# Varying an antibody Fv against an Apilactobacillus DUF2969 domain-containing protein

Target sequence: MSKGKKNIEVTLDTQNVNGEEREVLFVGKQEVGFIRQMDEEKFEAVFDEDNVFKAKSLDEGIELLISQYNLHKG

Starting Fv: VH: EVQLVESGGGLVQPGGSLRLSCAASGFILNAFSMNWVRQAPGKGLEWVGEILNGLNGFTTHYAESVKGRFTISRDDSKNSLYLQMNSLKTEDTAVYYCARDIIHVKIKSGHIVFPGPWGQGTTVTVSS VL: DIVMTQTPLSLSVTPGQPASISCKSSQSLLDSSGITRLNWVLQKPGQSPQRLIYEASNRLSGVPDRFSGSGSGTDFTLKISRVEAEDVGVYYCMQDLELTTFGQGTKLEIK

Backbone model:
């Protein structure tokens, strides 16, 4: 069997929730959190109500959510 | 800016031990799988081993040539990766690189790709 | 282990001419998600390796478009449409489907 580092698919799905456009991050079928753009260079990565992080880009937001998922699943 | 800097190389006798470090900056280490790759003088690239990211359980895997002798670890609080090398042999003489694995994030019309840079390398010489 | 076989092992090219490097794997590199886990890596003289191509055909940012990758399954090709002096170095194919293994390398020289 493959080593697995590429077996778990990470996806972003653009969703509109209550009129707000969000990039929702999934690991496999599990929703991890979302990223919303506040301004041209300001993003917010939301893992849950108590874990909300500022990011400078969509890519940084993705890293933040993956890191939070790793910390809370370990 | 994404950077990887290896250190800890040097001269060591056969049977000795050495610990290499890889300091990561500009990215969150635990989001990525990481690799060690080596290159013996005048030879091609040889994969040494990996430590997978937390999505994959931080599992480690090693090339058969180093299994049982080398151990990869990470310290997320220091954003650093390590290679512990025990029972060193002259065949382990090489430049050792750490390398970040690519992450592919699927989107509606393609992928976002986090690229996989390599460090500058650190030289290990195992000589009697 | 997946064995990666490159041909040729050495290539001498007149500047401005095309170059082609073949890589064959001992088994299919297609993963369960439909992604081909074949990469091309260049090591220029005195430098660290750098990835040029991921997923068989996708150029990384900053890689000139004269580089193109193709192939599927077990047969892959890296092409350089017009070789330039800066392209000198050793080219490796690399699979990361099952562990990681490299081809033997192809040394590209200018004649």
């Amino acid at each position: 069997m493959s080593k697995g580092k590429k077996n778990i698919e990470v996806t972003l799905d653009t969703q509109n929730v209550n009129g707000e456009e969000r990039e929702v991050l999934f690991v496999g079928k599990q929703e991890v959190g979302f990223i919303r753009q506040m301004d041209e260079e300001k993003f917010e990565a939301v893992f849950d109500e108590d874990n909300v992080f500022k990011a400078k880009s969509l890519d940084e937001g993705i890293e933040l959510l993956i890191s939070q998922y790793n910390l809370h699943k370990g | 800016e994404v950077q990887l800097v290896e250190s800890g190389g040097g001269l060591v006798q056969p049977g000795g031990s050495l610990r290499l470090s890889c300091a990561a900056s500009g990215f969150i280490l635990n989001a990525f799988s990481m690799n060690w790759v080596r290159q013996a003088p005048g030879k091609g690239l040889e994969w040494v081993g990996e430590i997978l990211n937390g999505l994959n359980g931080f599992t480690t895997h090693y090339a058969e040539s180093v299994k049982g002798r080398f151990t990869i670890s990470r310290d997320d609080s220091k954003n650093s990766l390590y290679l512990q090398m025990n029972s060193l042999k002259t065949e382990d003489t090489a430049v050792y690189y750490c390398a970040r694995d690519i992450i592919h994030v699927k989107i509606k019309s393609g992928h976002i790709v986090f690229p996989g840079p390599w460090g500058q390398g650190t030289t290990v010489t195992v000589s009697s | 282990d997946i064995v990666m076989t490159q041909t040729p092992l050495s290539l001498s090219v007149t500047p401005g001419q095309p170059a082609s490097i073949s890589c064959k794997s001992s088994q299919s590199l297609l993963d369960s998600s439909g992604i081909t886990r074949l990469n091309w890596v260049l090591q220029k003289p005195g430098q660290s390796p750098q990835r040029l191509i991921y997923e068989a055909s996708n150029r990384l940012s900053g890689v000139p478009d004269r580089f193109s990758g193709s192939g599927s399954g077990t047969d892959f090709t890296l092409k350089i449409s017009r070789v330039e002096a800066e392209d000198v170095g050793v080219y490796y194919c690399m699979q990361d489907l099952e562990l990681t293994t490299f081809g033997q390398g192809t040394k590209l020289e200018i004649k």

All structures and outcomes here were computed, and none has been confirmed by experiment.

## Step 1: L:T100->Q

L:T100, in CDR-L3, only grazed the target's K5. (H: and L: mark the binder's heavy and light chains, target residues have no prefix, and each chain is numbered sequentially.) With glutamine there, the binder's predicted hold on the target was essentially unchanged. The longer side chain still only brushed K5. H:G54 gained a backbone hydrogen bond to K73, but the starting design remained the template.

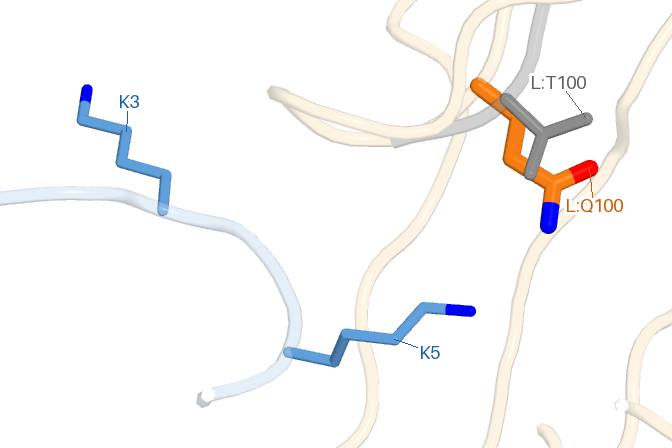
L:T100->Q beside K3 and K5, with the old side chain in gray, the new one in orange and target residues in blue. Each close-up shows one of several predicted models, with close polar atoms joined by dashes; a bond that most other predictions lack is treated as absent in the text.

## Step 2: H:A31->V

H:A31, in CDR-H1, rested against I66 on a target helix. Much tighter binding was computed for valine, and this variant became the template. H:V31 packed against E63 and S67 as well as I66, while neighboring H:N30 gained a hydrogen bond to N70. The compact, branched side chain probably filled space that alanine had left empty.

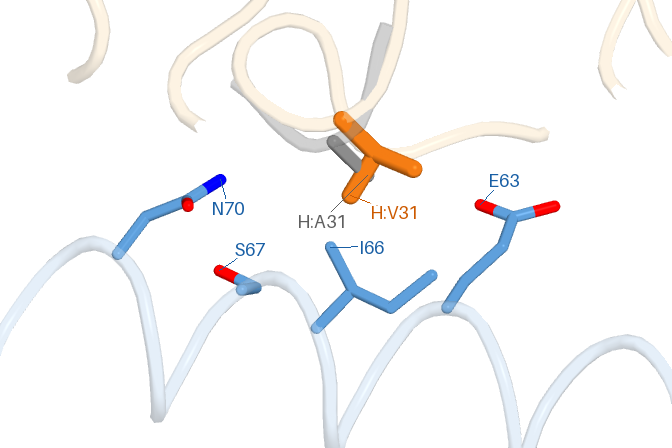
H:A31->V with target residues E63, I66, S67 and N70.

## Step 3: L:E98->S

L:E98, in CDR-L3, made glancing contact with S2 at the target's N-terminus. Serine did essentially nothing to modelled binding and was not kept. It skimmed M1 and S2, and the result suggested that the negative charge had contributed little.

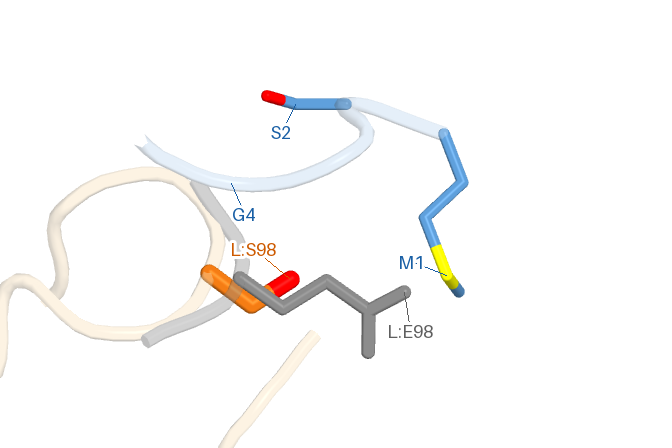
L:E98->S with target residues M1, S2 and G4.

## Step 4: H:K108->R

H:K108, in CDR-H3, had no lasting contact with the target. For predicted binding, the change to arginine was inconsequential, and the template stood. Arginine preserved the charge and just reached T14, apparently too lightly to matter.

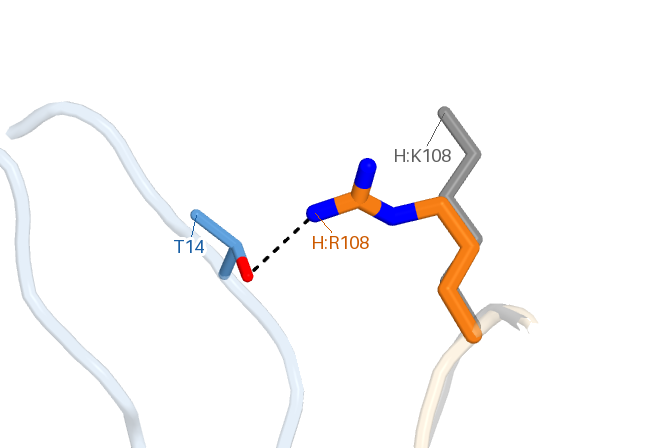
H:K108->R with target residue T14.

## Step 5: L:E98->G

L:E98, at the fringe of S2, next lost its side chain altogether. With glycine, the modelled hold on the target stayed about the same, so glutamate remained. Glycine lightly touched S2 and K3. Like serine, it pointed to a position that carried little of the interface.

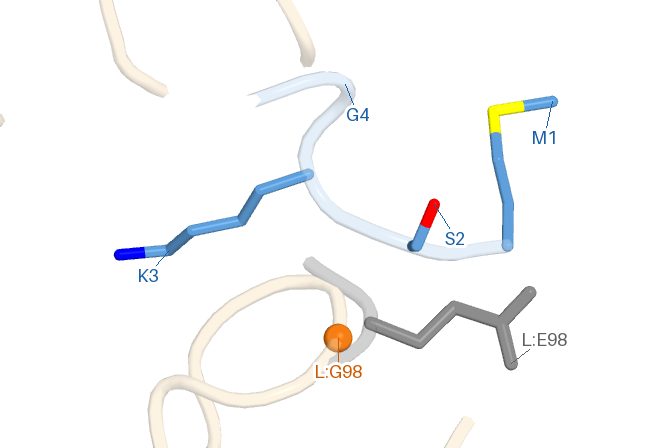
L:E98->G with target residues M1, S2, K3 and G4.

## Step 6: H:G54->N

H:G54, in CDR-H2, brushed N70 and K73. Far weaker binding was computed for asparagine, and glycine stayed. The new side chain packed against N70, but H:N30 and the backbone of H:L55 each lost a hydrogen bond to that residue. H:N30 also stopped packing against S67. The added bulk probably crowded its neighbors out of position.

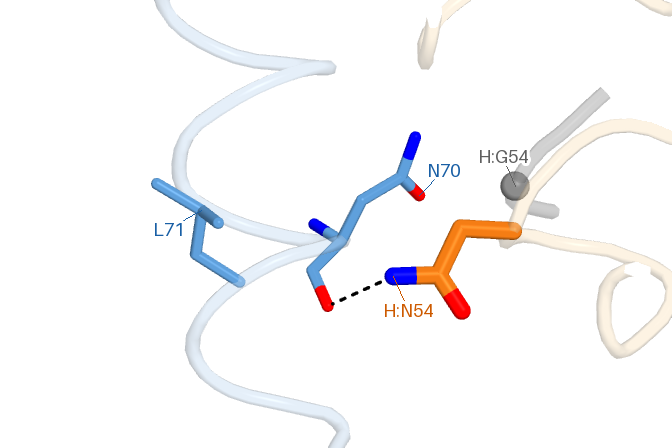
H:G54->N with target residues N70 and L71.

## Step 7: H:V31->M

H:V31 sat against E63, I66 and S67. Relative to the template, methionine sharply reduced predicted binding and was dropped. It kept E63 and I66 and reached I8, but gave up S67. H:N53 and H:L55 also met I8, and H:N30 packed against N70. However, H:I28 lost its backbone hydrogen bond to E63 and its packing against E63 and L64. The long side chain likely shifted CDR-H1 on the helix, in a space that alanine underfilled and valine suited.

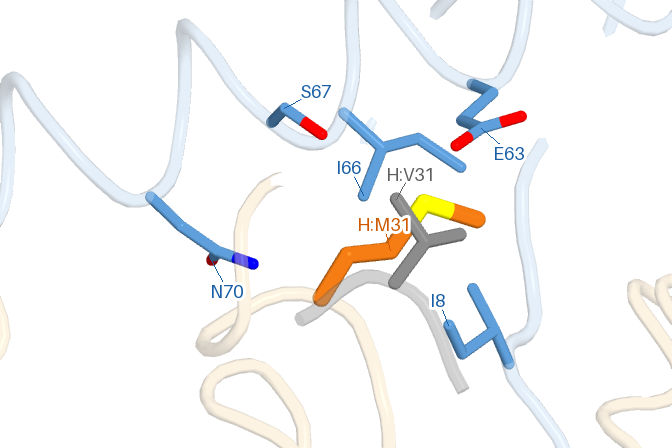
H:V31->M with target residues I8, E63, I66, S67 and N70.

## Step 8: H:H104->K

H:H104, in CDR-H3, made only marginal contact with V10 on a target strand. For predicted binding, lysine was beneficial, and it entered the template. It touched V10 just as faintly, and H:K106 lost its salt bridge to E9, so the contacts did not explain the gain.

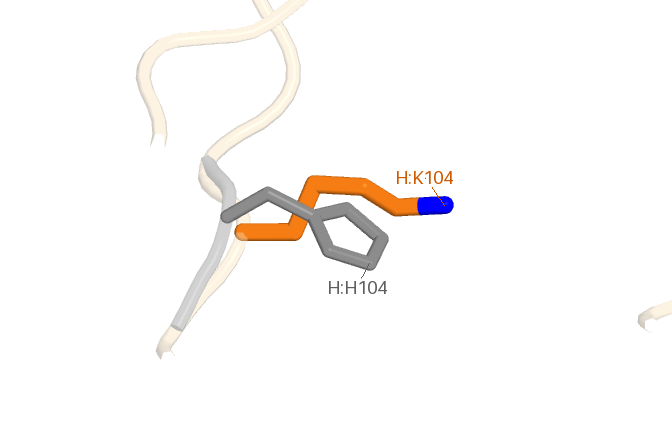
H:H104->K, with no target residue near enough to be drawn.

## Step 9: H:K106->D

H:K106, in CDR-H3, formed backbone-to-backbone hydrogen bonds with V10 and L12 and lay against T11. With aspartate, the binder's predicted hold loosened, and lysine was retained. Those contacts survived, but the new carboxylate sat close to E9, where like charges probably repelled each other. Elsewhere, H:E50 lost a salt bridge to K5.

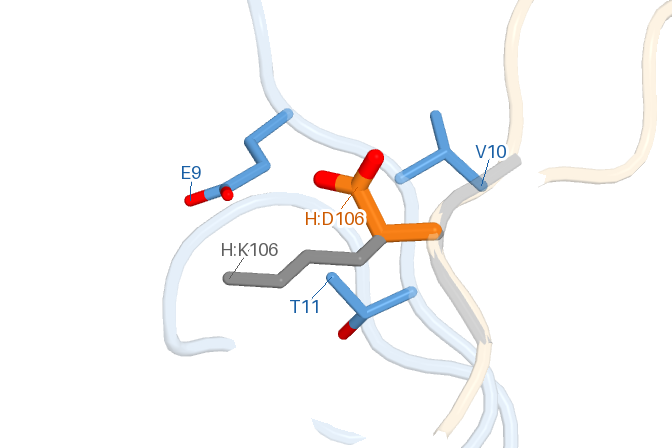
H:K106->D with target residues E9, V10 and T11.

## Step 10: H:I103->F

H:I103, also in CDR-H3, did not consistently touch the target. Tighter binding was computed for phenylalanine, which was carried forward. It packed against both V10 on the strand and I66 on the helix, so the larger ring probably covered hydrophobic surface beyond isoleucine's reach. H:V105 also gained packing against L12, and H:N56 formed a hydrogen bond to the backbone of K6.

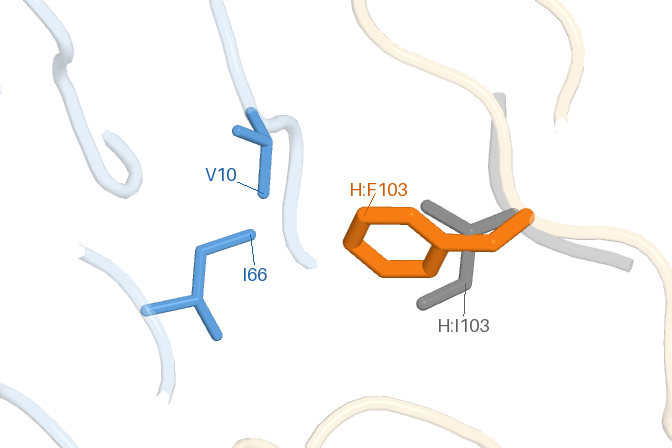
H:I103->F with target residues V10 and I66.

## Step 11: H:K106->G

In this template, H:K106 again had its salt bridge to E9, alongside its contacts with V10, T11 and L12. Glycine did essentially nothing to predicted binding and was not adopted. The salt bridge and the T11 packing vanished, while the backbone hydrogen bonds persisted. Backbone pairing therefore seemed to matter more than the side chain, provided that side chain did not repel E9. A new salt bridge between L:D96 and K5 may also have offset the losses.

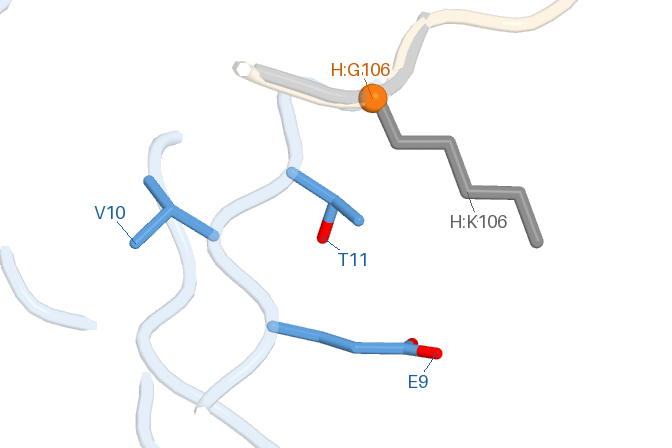
H:K106->G with target residues E9, V10 and T11.

## Step 12: H:G54->L

H:G54 still lay just within reach of N70. For modelled binding, leucine was harmful, and the template kept glycine. Leucine packed against N70, while H:N30 lost its hydrogen bonds to N70 and its packing against S67. Polar and hydrophobic replacements had now disrupted the same neighbor, which suggested a lack of room or a backbone shape that needed glycine.

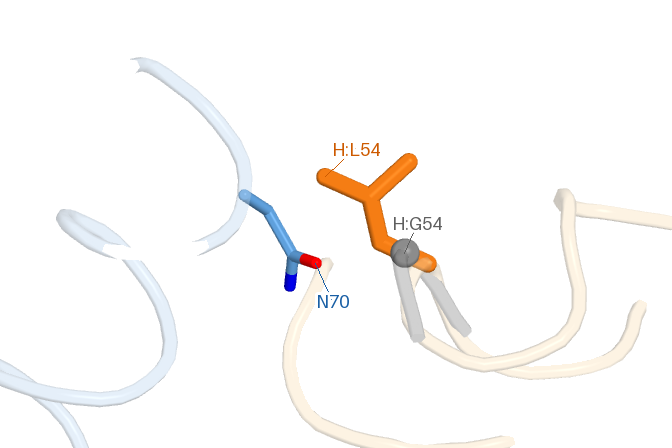
H:G54->L with target residue N70.

## Step 13: H:K104->E

H:K104 only skimmed V10. Essentially unaltered binding was computed for glutamate, and lysine stayed. The faint contact with V10 remained. Because reversing the charge made so little difference, positive charge was unlikely to explain lysine's earlier advantage over histidine.

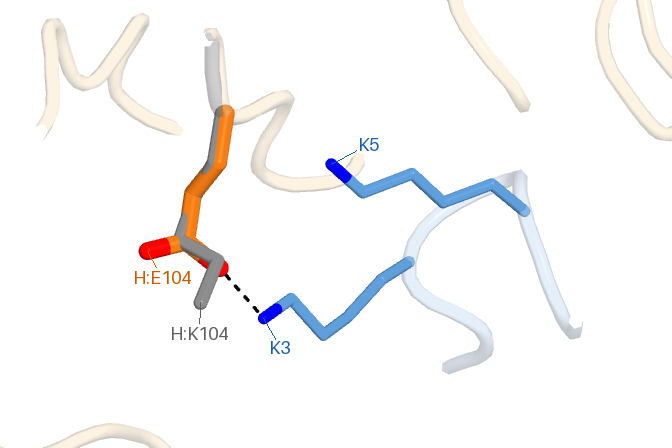
H:K104->E with target residues K3 and K5.

## Step 14: H:E50->D

H:E50, in CDR-H2, formed a salt bridge with K5 in the target's N-terminal loop. Aspartate left predicted binding about level with the template and was not kept. The shorter side chain had no stable target contact, presumably because it fell short of K5.

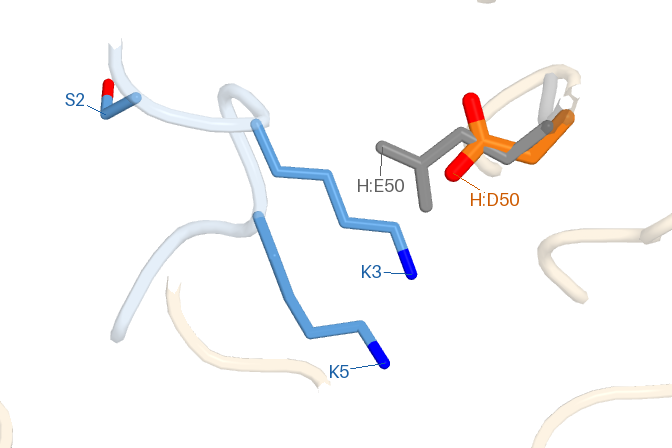
H:E50->D with target residues S2, K3 and K5.

## Step 15: H:E50->A

Alanine removed the charge with which H:E50 had paired with K5. For expected binding, this was inconsequential, and the template stood. Alanine made no sustained contact with the target either. Both changes implied that the salt bridge was worth little, perhaps because pairing charges costs them favorable interactions with water.

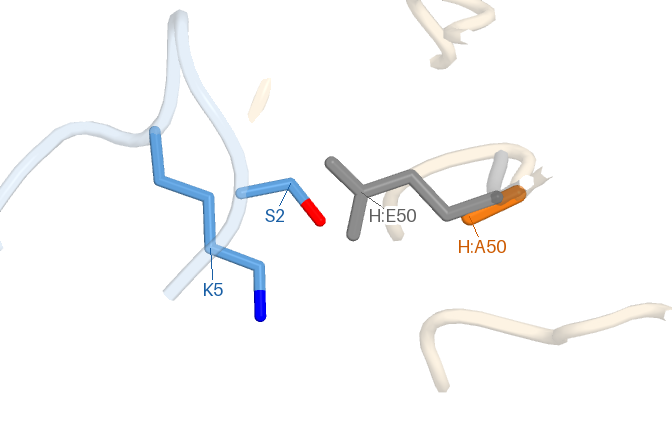
H:E50->A with target residues S2 and K5.

## Step 16: H:I112->L

H:I112, in CDR-H3, lightly touched L12, L58, D59 and I62. With leucine, the computed hold on the target was about the same, and isoleucine was retained. Leucine grazed the same residues, suggesting a fit too loose to distinguish the two isomers.

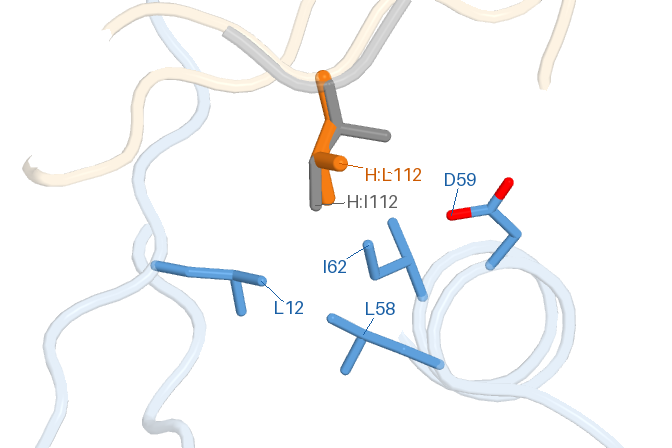
H:I112->L with target residues L12, L58, D59 and I62.

## The design with H:A31->V, H:H104->K and H:I103->F

The best design was the template from step 10, which carried these three changes. It was predicted to bind far better than the start, and its interface was modelled with confidence.

Final Fv: VH: EVQLVESGGGLVQPGGSLRLSCAASGFILNVFSMNWVRQAPGKGLEWVGEILNGLNGFTTHYAESVKGRFTISRDDSKNSLYLQMNSLKTEDTAVYYCARDIFKVKIKSGHIVFPGPWGQGTTVTVSS VL: DIVMTQTPLSLSVTPGQPASISCKSSQSLLDSSGITRLNWVLQKPGQSPQRLIYEASNRLSGVPDRFSGSGSGTDFTLKISRVEAEDVGVYYCMQDLELTTFGQGTKLEIK

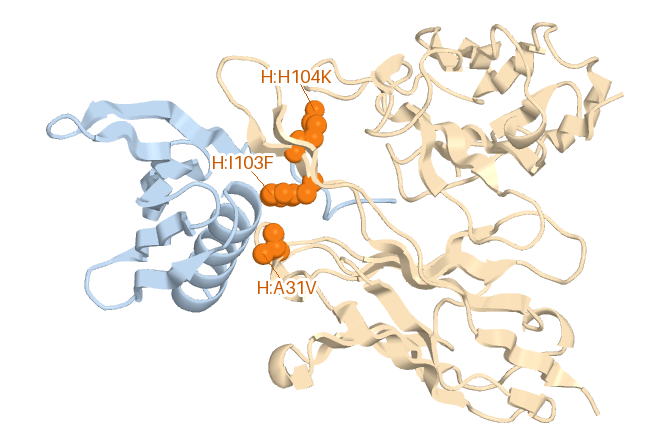
The whole final complex, with the target in pale blue, the binder in pale orange and the side chains that differ from the start as orange spheres.

## What the target wanted from a binder

The predictions favored a heavy chain that gripped a helix and a strand together. On the helix, H:I28, H:V31, H:F32, H:L55 and H:F114 supplied hydrophobic packing along the stretch from D59 to Y69, while the polar H:N30 hydrogen-bonded to S67 and N70. H:31 did best with a compact, branched side chain, and H:54 with glycine. An aromatic ring at H:103 linked I66 to V10 on the strand.

Along that strand, the favored design placed the aliphatic H:V105 and H:I107 on either side of H:106, whose backbone paired with V10 and L12. Lysine and glutamate fared alike at H:104, where lysine had beaten histidine for no evident reason. The changes tried at H:50, H:108, H:112, L:98 and L:100 made little difference.

The predictions argued against a long side chain at H:31, added bulk at H:54 and a negative charge at H:106 beside E9. At H:31 and H:54, new packing came at the expense of neighboring hydrogen bonds, and the trade was unfavorable each time.